# Designing a minibinder against endoribonuclease YbeY

The target is endoribonuclease YbeY from Cystobacterineae.

Target sequence: MSSRRSSRSPPAGALTVLCSSKSAHATRLTQLAQSFAHTLKLGPSELSLSLVRDPAIRVLKREYFGIDAATDVLSFPAGDFPGPGPAPLGDIVISLDTAKRAAKDFGSTLEHELALYLAHGLLHLLGHDHQTKADARRMERLERQLLGHAGMLSRSDEL

Starting minibinder sequence: MSEEEKFEYYKRKFLISLLAYTPGDEEMKKRIDELLEKLKEIAEKNGPEFLEVFERLKKMAEEK

Co-folded model of the target and the binder:
Amino acid sequence: MSSRRSSRSPPAGALTVLCSSKSAHATRLTQLAQSFAHTLKLGPSELSLSLVRDPAIRVLKREYFGIDAATDVLSFPAGDFPGPGPAPLGDIVISLDTAKRAAKDFGSTLEHELALYLAHGLLHLLGHDHQTKADARRMERLERQLLGHAGMLSRSDEL
Amino acid sequence: MSEEEKFEYYKRKFLISLLAYTPGDEEMKKRIDELLEKLKEIAEKNGPEFLEVFERLKKMAEEK
């Protein structure tokens, strides 16, 4: 069992993010993931983040969930075989196409939808779910806390 | 961790990386190649079912 960090201040680099994309979206999402990790008081950890299009996430959804459809975000826990370095959380895969459609449909921004998908995916990696109504309400509350702490507008304000 | 669990771990990492890959990303290409080599090593030690999956993954990488 890894020891707790000795510092009381949450370090900006406690979460290491390995991102597959070199875009401005990826940079902002990396910073946001680190903010979420700070809010959640995570110890030293590693997250793999991938920004893809609908065809790619559709392949992953089919392969691992048996559903041939695009989706907004997928989370893949690291399991019992962590790589070298900080404790790996796993992978979050986000569809830019789905985020763009959601932003248009709800009258929100692409950045807001990506932040929501990231928060959702991170909470899944940490063991949260939404199978019951109580679990769903708890997860929604945590998502609002993460986005609120990061200064993001609530999507519900746009309906 | 069983050999099946190791293979699945590397397969998932490989698929995510390959599907996120864009041409010209040298770091991602190197990572994909390393993951495919890991998959090959496991498959060669563990028999024809693993080799069949490995050959499918290799073909996917060649098409990218």

All the structures, and every gain, loss or neutral effect described here, are computational estimates rather than measurements.

## 1. P23E+E27G

In the P23E+E27G variant, the binder's hold on the target is predicted to be weaker. Pro23, in the binder's first helix, has no steady contact, whereas Glu23 lies against target Val52, Arg53 and Ala56 and hydrogen-bonds to the backbone of the latter two. Gly27, in the second helix, gives up Glu27's salt bridge to target Lys22. Binder Lys13 also packs less against target Asp91, and binder Leu15 shifts from target Tyr64 to Leu60. The losses may outweigh the gains. The starting sequence remains the working design.

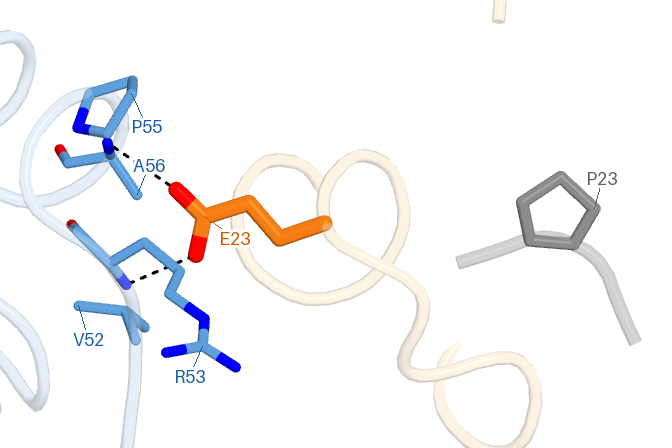
P23E near target Val52, Arg53, Pro55 and Ala56, with the old binder overlaid on the new pose, the old side chain gray, the new one orange and target residues blue. These views use one predicted model apiece and draw its polar contacts as dashes; only those that persist from model to model count as bonds in the text.

## 2. E3L+S17A

Under E3L+S17A, the modelled interface becomes neither stronger nor weaker. Both positions lie in the binder's first helix, and neither makes steady contact before or after replacement, so the added hydrophobicity apparently finds no partner. Neither replacement is kept.

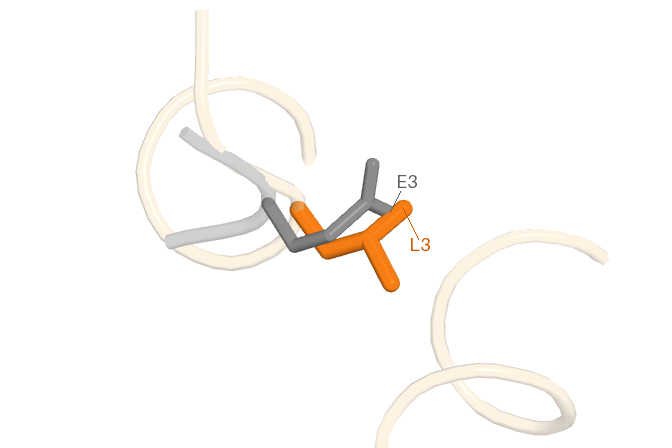
E3L, with no target residue close enough to be drawn.

## 3. M1P+S2T

Once M1P+S2T is made, the binder is expected to grip about as tightly as the working design. In the binder's N-terminal loop, Pro1 loses Met1's contact with target Phe81, while position 2 stays free. The methionine contact seems dispensable, perhaps because binder Tyr9 and Tyr10 already meet that ring. The working design is unchanged.

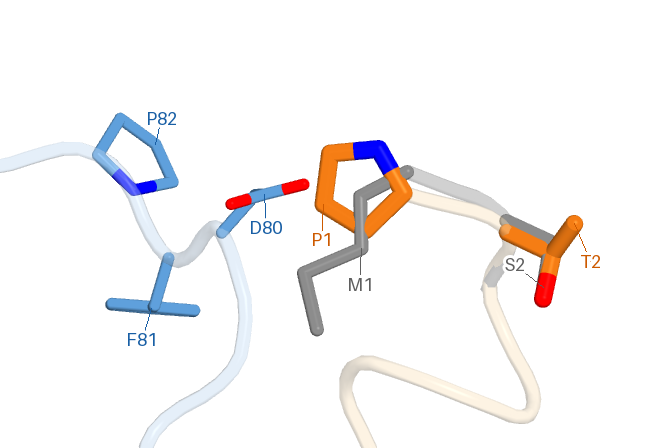
M1P+S2T near target Asp80, Phe81 and Pro82.

## 4. L19K+E27Q

In the L19K+E27Q variant, the predicted hold is far weaker. Binder Leu19, in the first helix, normally rests against Ala56, Val59 and Leu60 on a target helix. Lysine would bring charge to this nonpolar patch, while neutral Gln27 cannot keep the salt bridge to target Lys22. Either could hurt, but the variant has no reliable modelled placement from which to read contacts. It is discarded.

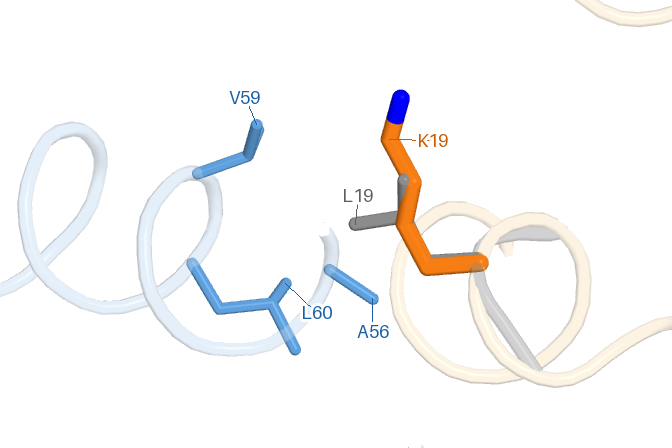
L19K beside target Ala56, Val59 and Leu60.

## 5. K6Y+E49D

Under K6Y+E49D, the interface is predicted to become stronger. Binder Lys6 has no steady contact, but Tyr6 reaches from the first helix to target Phe81, joining binder Tyr9 and Tyr10 around that loop residue. Position 49, in the third helix, stays out of contact. Aromatic packing is a plausible source of the gain, although neither replacement is tested alone.

Other contacts shift too. Binder Met60 meets target Glu63, binder Glu63 pairs with target Arg62, and binder Leu15 moves from target Tyr64 to Leu60. Binder Lys11 loses its salt bridge to target Glu63, and binder Lys13 packs less against target Asp91. This variant becomes the working design.

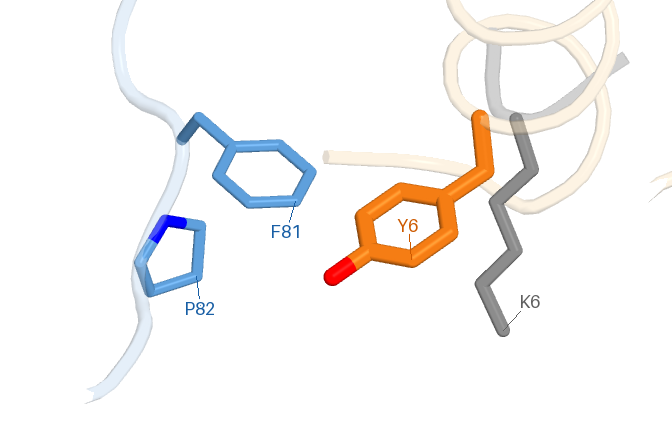
K6Y beside target Phe81 and Pro82.

## 6. P23E+E27G

Once P23E+E27G is made in this new background, the binder is predicted to grip more tightly than the working design. Glu23 again supplies contacts that proline lacks, lying against target Arg53 and Ala56 and hydrogen-bonding to their backbone. A carboxylate suits exposed backbone NH groups, such as those near the start of this target helix.

Gly27 forfeits the salt bridge to target Lys22 and only grazes target Ser20, but binder Asp25, in the neighboring loop, now nestles against Ser20 and hydrogen-bonds to it. The binder's third helix loses its contacts with target Arg62 and Glu63. The Asp25 contact does not arise in variant 1, which may help explain why the same pair fares differently here. Both replacements join the working design.

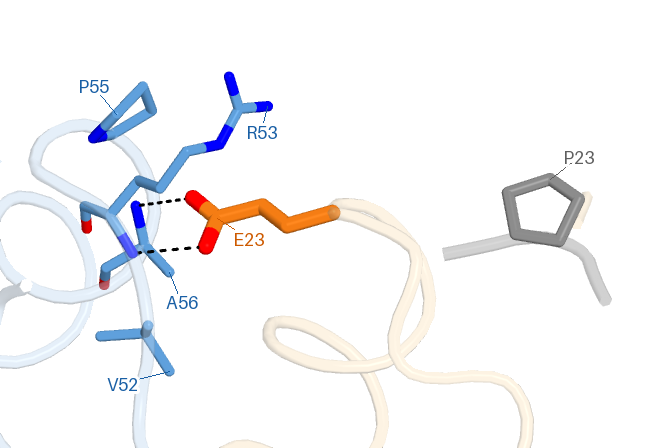
P23E near target Val52, Arg53, Pro55 and Ala56, with the old binder overlaid on the new pose.

## 7. I42S+R56E

In the I42S+R56E variant, the computed hold is essentially unchanged. These positions, in the binder's second and third helices, have no steady target contact with either old or new side chains, which probably explains why even a charge reversal is tolerated. Binder Leu15 trades target Leu60 for Tyr64. The variant is not adopted.

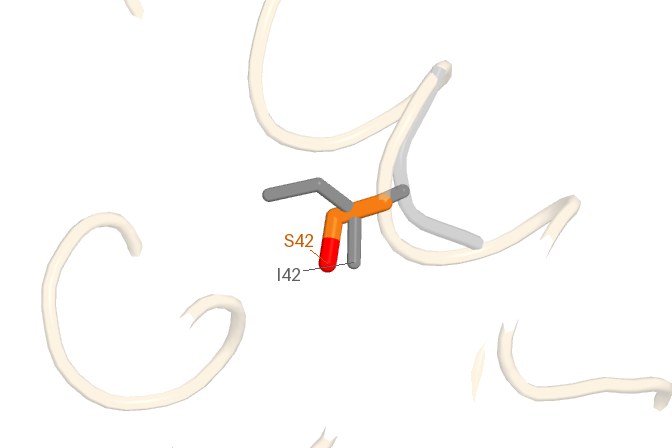
I42S, with no target residue close enough to be drawn.

## 8. I16Y+G27L

Under I16Y+G27L, the interface is predicted to become much weaker. Binder Ile16, in the first helix, sits among target Leu60, Phe76, Asp91 and Val93, where a helix meets the strands. Tyrosine may be too large for this mostly hydrophobic site, and Leu27 may crowd the region near target Ser20. With the binder's placement now uncertain, these explanations cannot be separated. Both replacements are dropped.

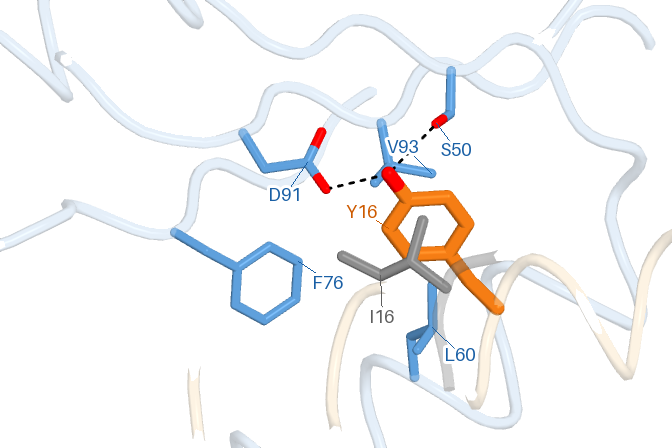
I16Y among target Ser50, Leu60, Phe76, Asp91 and Val93.

## 9. Y10L+K13Y

Once Y10L+K13Y is made, the binder is expected to grip far more loosely than the working design. Binder Tyr10 normally contacts target Phe81, and Lys13, one helical turn along, hydrogen-bonds to target Ser48 and forms a salt bridge with Asp91. The replacements remove an aromatic ring from one site and a complementary charge from the other. Either loss could explain why no dependable complex emerges. The working design stands.

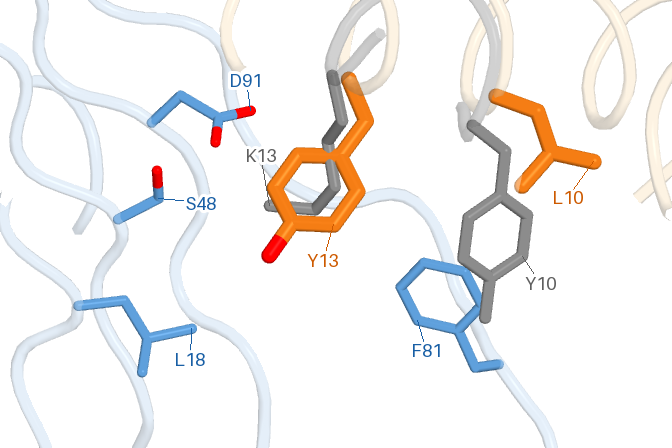
Y10L+K13Y near target Leu18, Ser48, Phe81 and Asp91.

## 10. K11V+L19I

In the K11V+L19I variant, the modelled hold is far weaker. Binder Lys11 only brushes target Tyr64, so Leu19, against target Ala56, Val59 and Leu60, has more to lose. Isoleucine is equally hydrophobic but branches nearer the backbone and may fit poorly. Val11 could also destabilize the first helix. The binder has no clear docking position, and the variant is set aside.

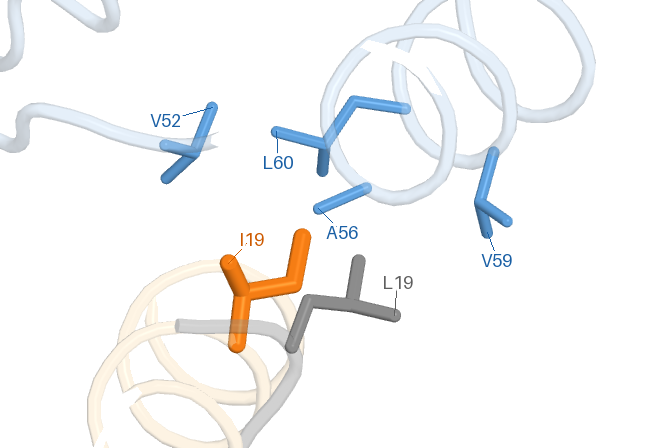
L19I beside target Val52, Ala56, Val59 and Leu60.

## 11. E23W+D25Y

Under E23W+D25Y, the computed interface becomes much weaker. Large aromatics replace the binder carboxylates that hydrogen-bond to the backbone of target Arg53 and Ala56 and to target Ser20. These sites may need compact hydrogen-bond acceptors, although the variant's structure is too uncertain to show what happens at each. Glu23 and Asp25 stay.

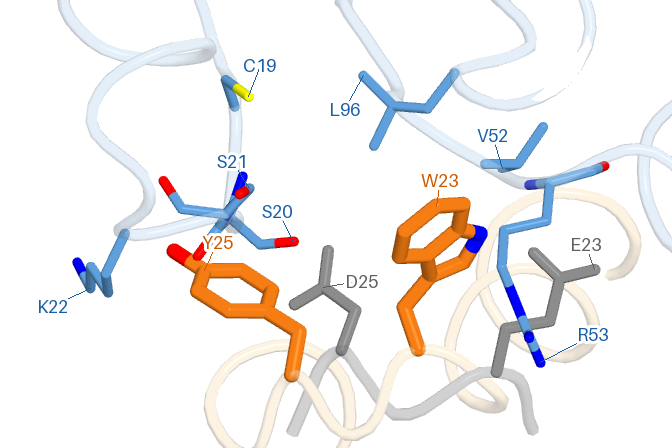
E23W+D25Y overlaid on the earlier design's pose, near target Ser20, Lys22, Val52 and Arg53.

## 12. I16T+L19V

Once I16T+L19V is made, the predicted grip is far looser than that of the working design. Both binder side chains shrink, and threonine adds polarity. They would probably underfill the hydrophobic surface running from target Ala56 and Val59 through Leu60 to Phe76 and Val93. No trustworthy binding geometry results, and neither replacement is retained.

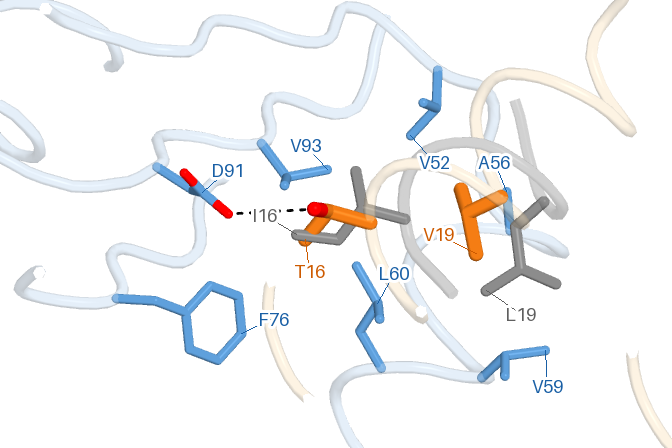
I16T+L19V near target Ala56, Val59, Leu60, Phe76 and Val93.

## 13. Y6M+G27E

In the Y6M+G27E variant, the binder's hold is predicted to be weaker. Met6 still touches target Phe81, though without tyrosine's ring. Glu27 regains its salt bridge to target Lys22 and packs against it, but binder Asp25 loses its hydrogen bond and packing with target Ser20. The restored salt bridge apparently cannot offset the loss of the ring, the Ser20 contact, or both. Tyr6 and Gly27 remain.

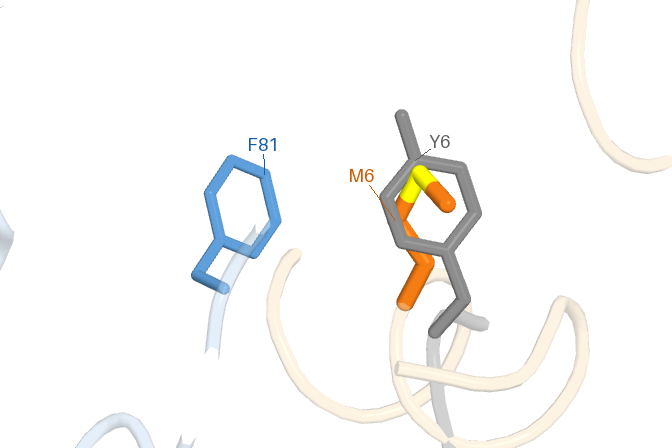
Y6M beside target Phe81.

## 14. L15A+R31Y

Under L15A+R31Y, the interface is expected to be about as strong as before. Binder Leu15 rests against target Leu60, whereas Ala15 only skims Leu60 and Tyr64. In the binder's second helix, Arg31 hardly reaches target Leu18, while Tyr31 settles against target Ser20. Either both changes matter little, or a gain at 31 balances a loss at 15. The variant is not carried forward.

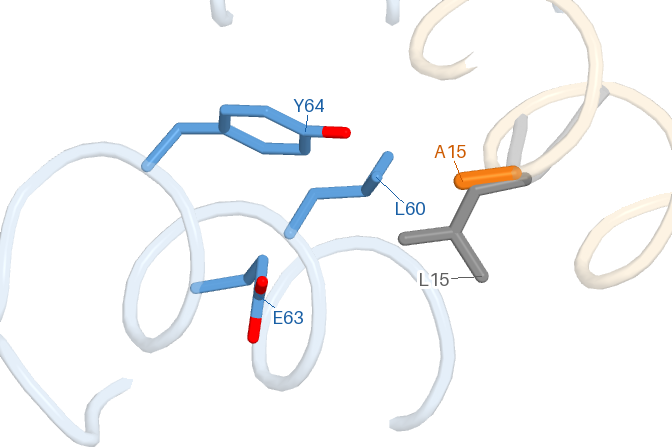
L15A near target Leu60, Glu63 and Tyr64.

## 15. L15V+E23V

Once L15V+E23V is made, the modelled grip is much looser than that of the working design, and the binder's position becomes doubtful. Val15 shortens the side chain facing target Leu60, and Val23 cannot reproduce glutamate's hydrogen bonds to target Arg53 and Ala56. The tolerance of Ala15 in variant 14 points toward position 23, but valine's low helix propensity could matter at either site. Both replacements are discarded.

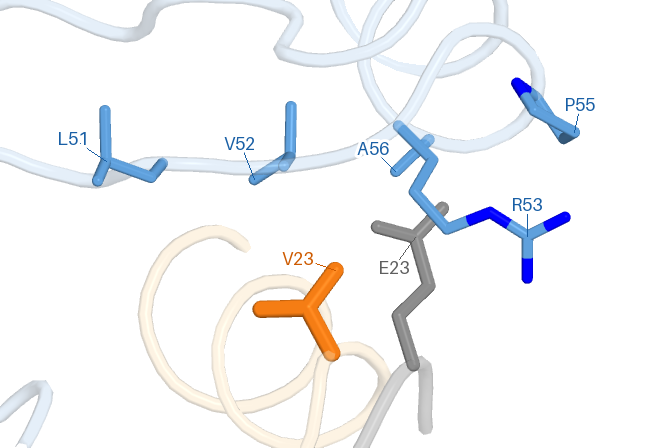
E23V near target Leu51, Val52, Arg53, Pro55 and Ala56.

## 16. Y9F+L19F

In the Y9F+L19F variant, the predicted hold is far weaker. Binder Tyr9 contacts target Ala78 and Phe81, and phenylalanine preserves its ring while removing the hydroxyl. Phe19 is the larger change, and may not fit against target Ala56, Val59 and Leu60. Without a reliable complex, a role for the hydroxyl cannot be excluded. The working design is retained.

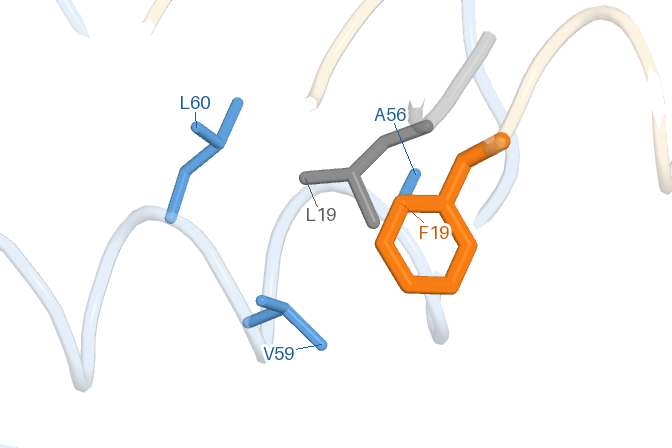
L19F beside target Ala56, Val59 and Leu60.

## 17. L19D+E23D

Under L19D+E23D, the interface is predicted to become much weaker, with no well-defined docking. Binder Asp19 would put a charge against the nonpolar face of the target helix. Asp23 keeps its carboxylate but may be too short to reach the backbone of target Arg53 and Ala56. Neither replacement is kept.

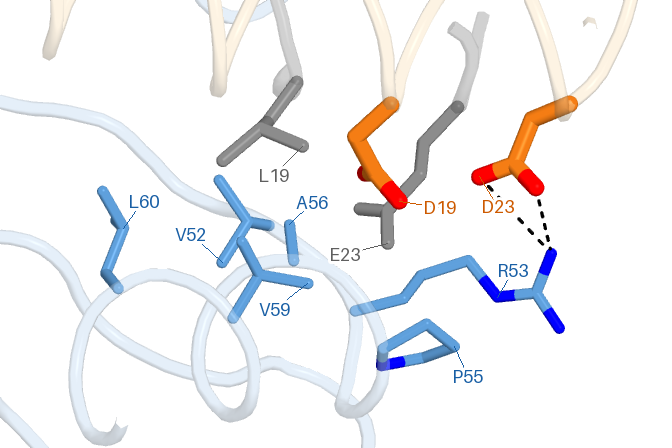
L19D+E23D near target Val52, Arg53, Ala56, Val59 and Leu60.

## The final design

The best design is variant 6, carrying K6Y+P23E+E27G+E49D, and it is predicted to bind far better than the starting sequence, with a confidently modelled interface.

Final sequence: MSEEEYFEYYKRKFLISLLAYTEGDEGMKKRIDELLEKLKEIAEKNGPDFLEVFERLKKMAEEK

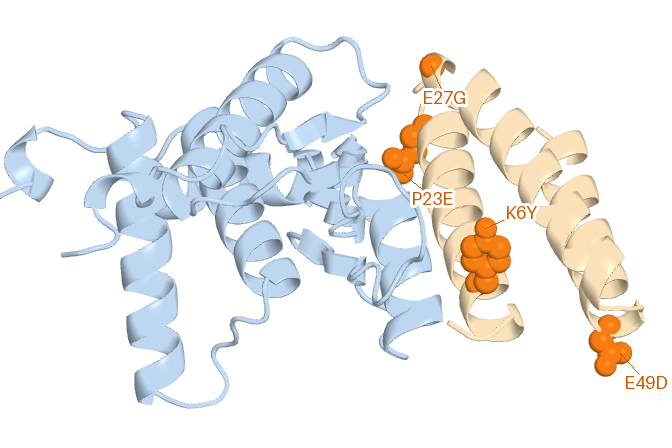
The final complex, with the target pale blue, the binder pale orange and side chains that differ from the start shown as orange spheres.

## What this target wants from a binder

The predictions favor a first helix with aliphatic side chains at its center: Ile16 against target Leu60, Phe76 and Val93, and Leu19 against target Ala56, Val59 and Leu60. Every variant altering either residue is computed to bind far worse, though each also carries a second replacement. Shape seems to matter as well as hydrophobicity.

Toward the binder's N-terminus, the models favor aromatic Tyr6, Tyr9 and Tyr10 around target Phe81. Binder Lys13 supplies a positive charge for target Asp91 and a hydrogen bond to Ser48. Binder Arg12, never varied, lies against target Tyr64 and Phe76 and hydrogen-bonds to the backbone of Pro77.

At the other end, the predictions favor Glu23 reaching the backbone of target Arg53 and Ala56, and Asp25 bonding to target Ser20, with glycine at 27 and Met28 also touching Ser20. The benefit of Glu23 and Gly27 appears only with K6Y+E49D present.

The models argue against adding charge or changing size at binder positions 16 and 19, removing the charge at 13, or replacing the carboxylates at 23 and 25 with hydrophobic groups. Replacements that make no target contact, as at 3, 17, 42 and 56, offer no predicted advantage.